User: What surface does this nanobody cover on its target, an antiterminator Q family protein from Gilliamella?

Target: MIETKVLLKMWSNSIIASGLPNASRPTIYNAPIANRQYLLDEEVERIERAMTDLFNDSPERHSLVKSAYIHKKSCSSIAKIVNCRTDKITLMLSEAEFFIRGRVIDYFKNR

Starting nanobody: DVQLQASGGGSVQAGGSLRLSCVASQNIGSFYRMGWYRQVPGSQRERVALIRRGSPNYAGSVEGRFTISRDNAKNSIYLQMNNLKPEDSAVYYCRASLYTAYWGQGTQVTVSS

Model: A mostly helical face, with an acidic stretch at D41, E45 and E48 and neighboring side chains such as I15, M51, H62 and I70. Numbering runs sequentially along each chain, without an antibody scheme. Every structure and every effect on binding here is computed rather than measured.

User: Is the R53G mutant predicted to bind more poorly than the parent sequence, the best design so far?

Model: No, about equally. In CDR2, R53 only grazes target S18 and L20, while glycine makes a backbone-to-backbone hydrogen bond with S18. Binder Y32 loses its contacts with target I15 and E48, perhaps offsetting the gain. The parent stays.

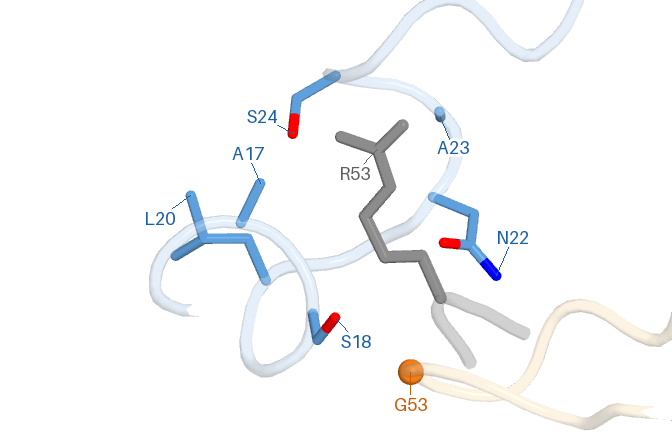
R53G near target S18 and L20, with the old side chain gray, the new one orange and target residues blue. Only one of the repeated predictions is pictured each time, with dashes for its possible hydrogen bonds; the text counts only contacts that most of the models share.

User: True or false: S97D changes predicted binding very little.

Model: False; it deteriorates sharply. S97 in CDR3 hydrogen-bonds to target E48. The mutant has no reliable placement, but aspartate would probably repel that glutamate.

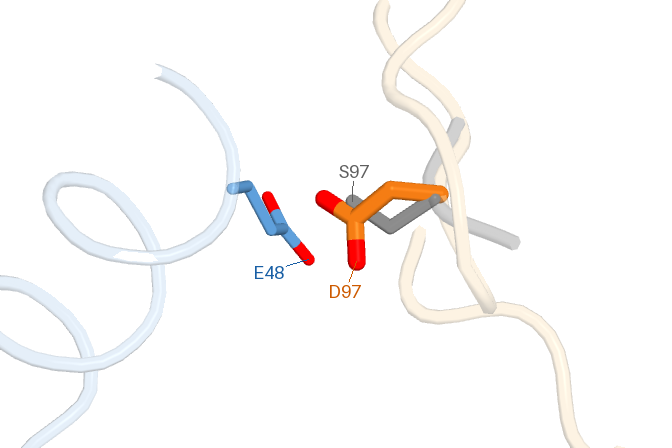
S97D laid onto the earlier pose, beside target E48.

User: Real talk, is R52T bad news for binding?

Model: Yes, predicted binding suffers. R52 in CDR2 rests against target S18 and forms a salt bridge with D41. Threonine is short and uncharged, so it cannot replace that bridge, and the binding arrangement becomes uncertain.

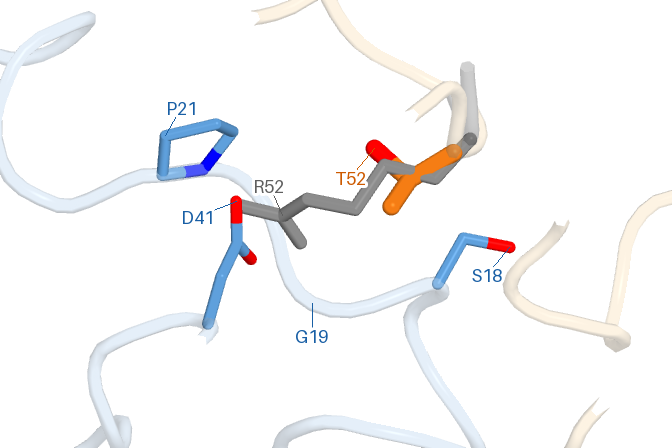
R52T with target S18 and D41.

User: Does L50P make a poorer binder?

Model: Yes, a much poorer one is predicted. L50 in CDR2 lies against target D41. No dependable complex emerges with proline, which may distort the strand supporting this loop.

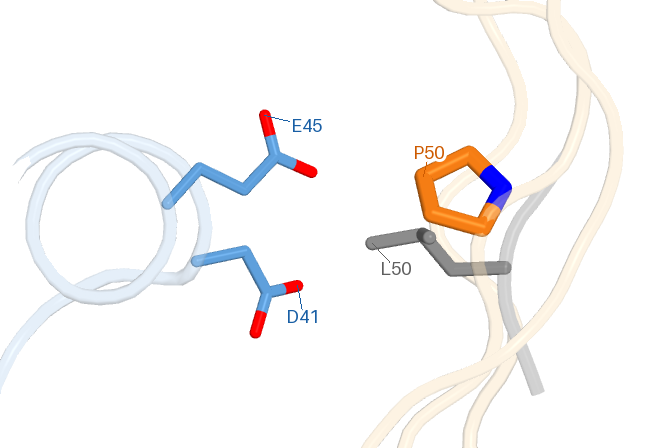
L50P superimposed on the earlier pose, near target D41 and E45.

User: True or false: R33Y makes little difference.

Model: False; modelled binding drops steeply. R33 in CDR1 forms salt bridges with target D41 and E45 and hydrogen-bonds to the D41 backbone. Tyrosine removes the positive charge, which may be why the mutant cannot be placed with confidence.

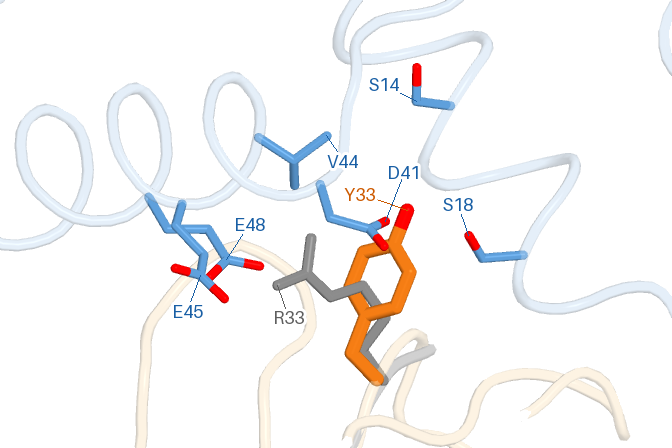
R33Y laid onto the earlier pose, facing target D41 and E45.

User: Is T100L bad news?

Model: Yes, expected binding falls. T100 in CDR3 nestles against target M51, T52 and H62. Leucine leaves the pose uncertain; its branched, wholly nonpolar side chain may not suit this partly polar spot.

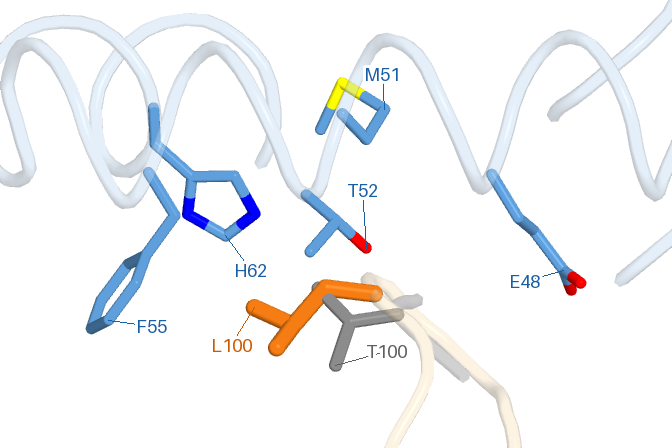
T100L among target M51, T52 and H62.

User: Is T100Q a poorer binder than the parent sequence?

Model: No, it is predicted to be far better. Glutamine keeps threonine's packing against target M51 and T52, reaches F55 and hydrogen-bonds to H62. Length with a polar tip seems to supply what leucine lacks. This mutant becomes the parent sequence.

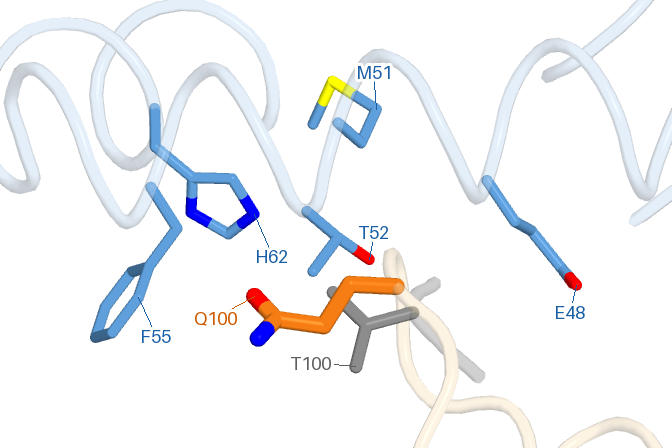
T100Q with target M51, T52, F55 and H62.

User: True or false: Y32R hardly changes binding.

Model: True, as computed. Y32 in CDR1 lies against target I15 and E48 and hydrogen-bonds to E48. Arginine trades these for a hydrogen bond to the I15 backbone, suggesting the ring is replaceable. The parent keeps tyrosine.

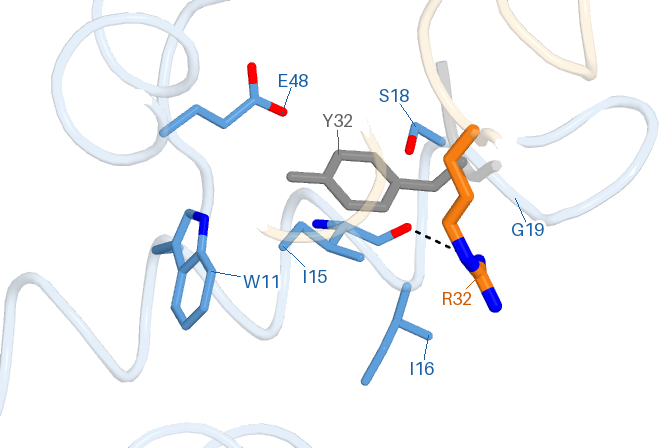
Y32R near target I15 and E48.

User: Honestly, are L50I, R52G and G54N together bad news?

Model: Yes, predicted binding suffers badly. In the parent, L50 and R52 engage target D41 and G54 brushes L20; the mutant finds no convincing placement. Losing the R52 salt bridge is a plausible cause, but these CDR2 substitutions are not separated here.

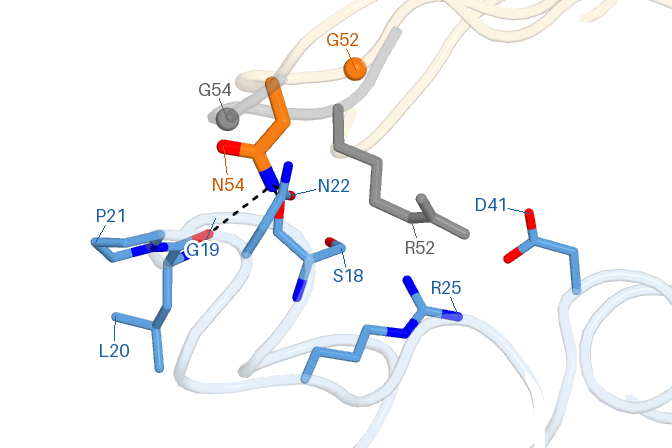
G54N and R52G near target S18, L20 and D41.

User: Do R33W, S97L and Y99Q together give a poorer binder?

Model: Yes, far poorer in the prediction. They remove R33's salt bridges to target D41 and E45, S97's hydrogen bond to E48, and the Y99 ring that CDR3 sets against target I15, K66 and I70. The complex is uncertain, and no single substitution can be blamed.

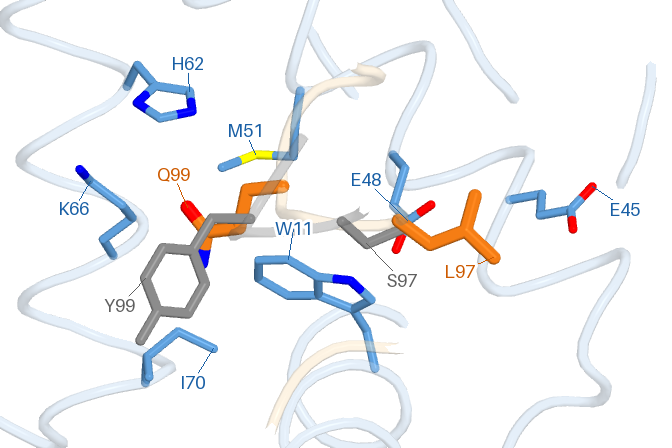
Y99Q and S97L laid onto the earlier pose, near target E48, K66 and I70.

User: True or false: G54M has little effect.

Model: False; computed binding deteriorates greatly. G54 only skims target L20, and methionine finds no lasting partner. Binder Y32 loses target I15 and E48, though that also happens harmlessly with R53G. The contacts don't explain the drop; the loop may need glycine's flexibility.

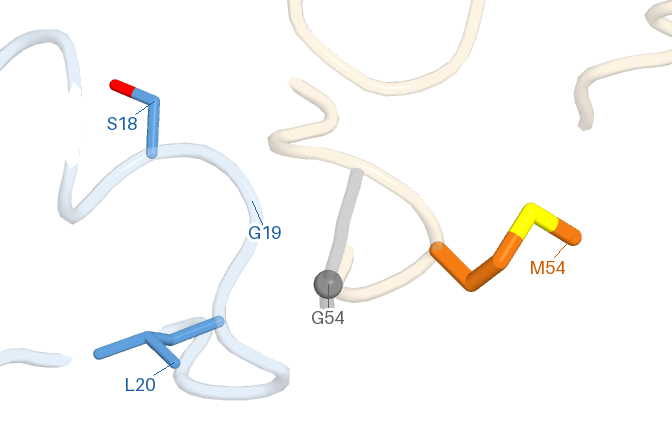
G54M near target S18, G19 and L20.

User: Is R52L bad news for binding?

Model: Yes, very bad in the prediction, with no trustworthy pose. R52 sits near the like charge of target R25, yet removing it does not help. As with threonine, the lost bridge to target D41 probably matters more.

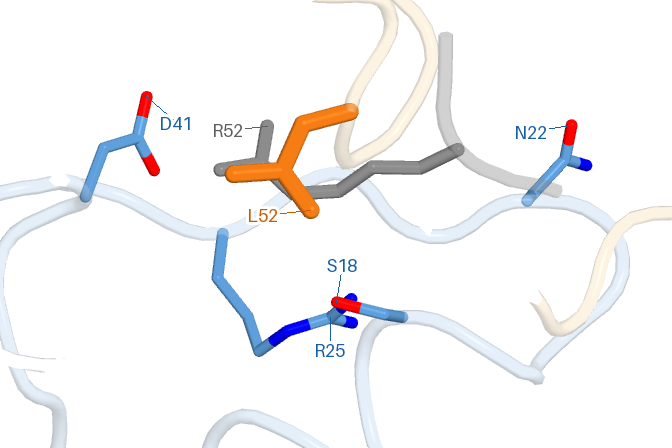
R52L with target S18, R25 and D41.

User: Is R95N a poorer binder?

Model: Yes, it is expected to be much poorer. R95 in CDR3 lies along target E45 and forms a salt bridge with E48. Asparagine, shorter and neutral, holds neither, and a new contact between binder Y32 and target V44 evidently does not compensate.

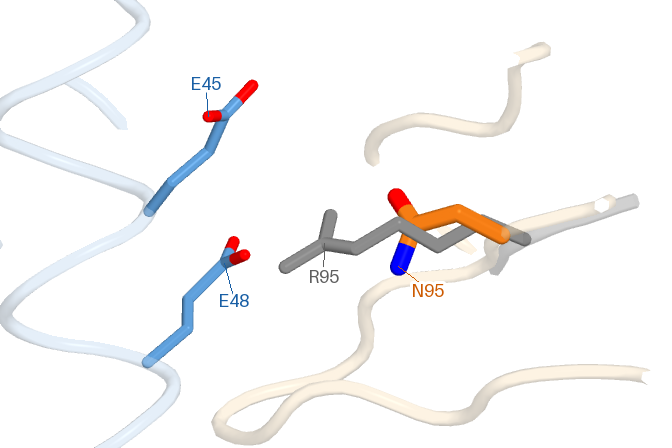
R95N opposite target E45 and E48.

User: True or false: R95P leaves binding much as it is.

Model: False; predicted binding falls heavily, and the placement is unreliable. Proline also forfeits the bridge to target E48, and may additionally strain the base of CDR3.

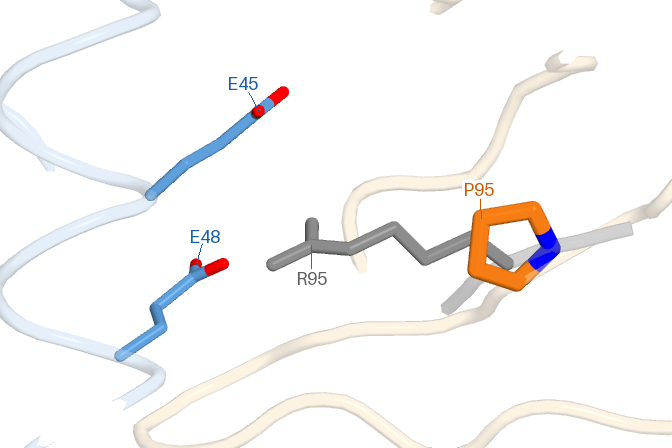
R95P superimposed on the earlier pose, by target E45 and E48.

User: Real talk, is L50I alone bad news?

Model: Yes, modelled binding suffers. Isoleucine still touches target D41, as leucine does, and binder R52 even leaves the vicinity of target R25. The contacts don't account for the loss, though branching nearer the backbone may fit less well.

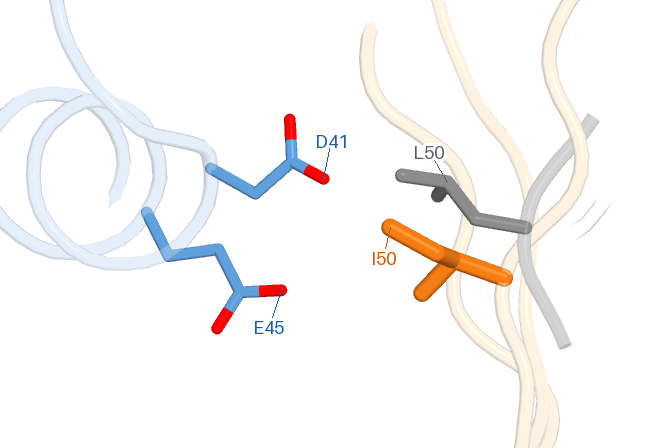
L50I beside target D41 and E45.

User: Do L50W, G54S and N57T together make a poorer binder?

Model: Yes, as predicted here. Tryptophan only grazes target D41, where leucine packs, and neither S54 nor T57 in CDR2 holds on to the target. Binder Y32 gives up target E48 and gains V44. Which substitution is responsible remains open.

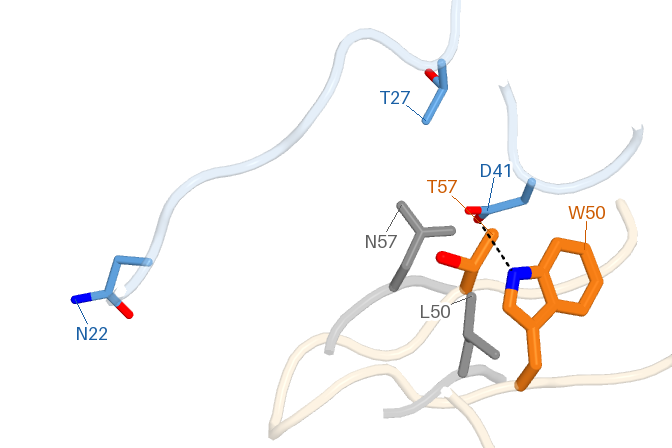
L50W and N57T with target N22, T27 and D41.

User: True or false: combining Y32S, R53G and N57T changes binding very little.

Model: False; predicted binding improves. Serine gives up tyrosine's hold on target I15 and E48, only brushing I15 and S18. G53 again bonds to the target S18 backbone, T57 now lightly touches D41, and framework R47 gains packing against target E45. Smaller side chains may let the loops settle, but R53G alone is neutral in the earlier parent, so credit stays with the group. All three enter the parent sequence.

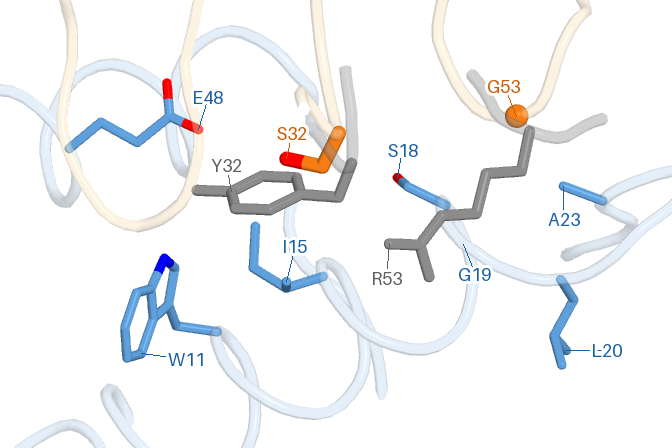
Y32S and R53G near target I15, S18 and E48.

User: Is Y99E bad news?

Model: Yes, expected binding suffers severely. Y99 lies against target W11, I15, K66 and I70. Glutamate keeps W11 and K66 and touches H62, but loses both isoleucines and forms no salt bridge with the lysine. This patch appears to prefer a broad, largely nonpolar ring.

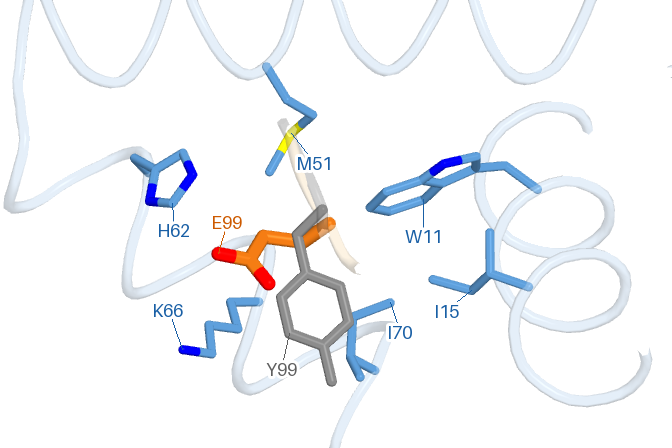
Y99E among target W11, I15, H62, K66 and I70.

User: Is A101E a poorer binder than the parent sequence?

Model: No, it is predicted to be better. This CDR3 position keeps its backbone hydrogen bond to target T52, and glutamate adds packing against R49. Opposite charges may help, although no salt bridge appears. The substitution is kept.

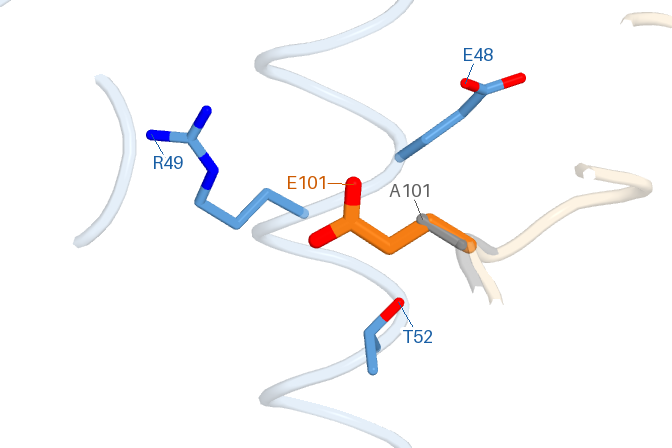
A101E with target E48, R49 and T52.

User: Which design comes out best, and what does this target want?

Model: The best carries Y32S, R53G, N57T, T100Q and A101E. It is predicted to bind far better than the start, with a confidently modelled interface.

Final nanobody: DVQLQASGGGSVQAGGSLRLSCVASQNIGSFSRMGWYRQVPGSQRERVALIRGGSPTYAGSVEGRFTISRDNAKNSIYLQMNNLKPEDSAVYYCRASLYQEYWGQGTQVTVSS

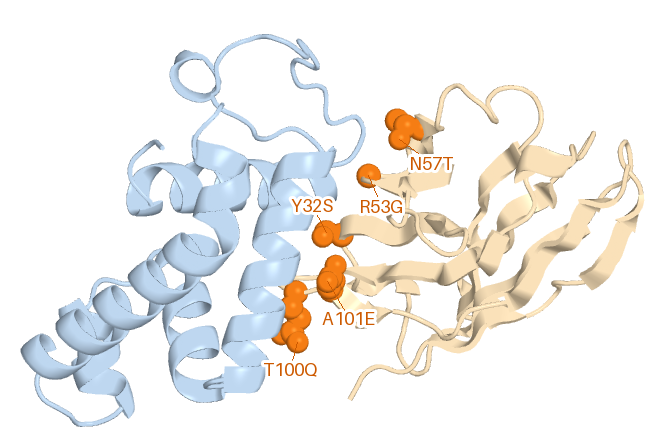
The whole final complex, target pale blue and binder pale orange, with side chains that differ from the start as orange spheres.

The predictions favor arginines facing the acidic stretch: binder R33 and R52 on target D41, R95 on E48, and framework R47 on E42 and E45. Binder Y37 adds a hydrogen bond to target E45, and the small, neutral S97 adds one to E48.

Around that core, they favor binder L50 against target D41, an aromatic ring at 99 against target I15, K66 and I70, and glutamine at 100 to span target M51, F55 and H62. Glutamate suits binder position 101, beside target R49. Positions 32 and 53 tolerate change, while 54 is best left as glycine.

They disfavor replacing binder R33, R52 or R95 with neutral residues, putting an acid at 97 or 99, using leucine at 100, and introducing proline at 50 or 95.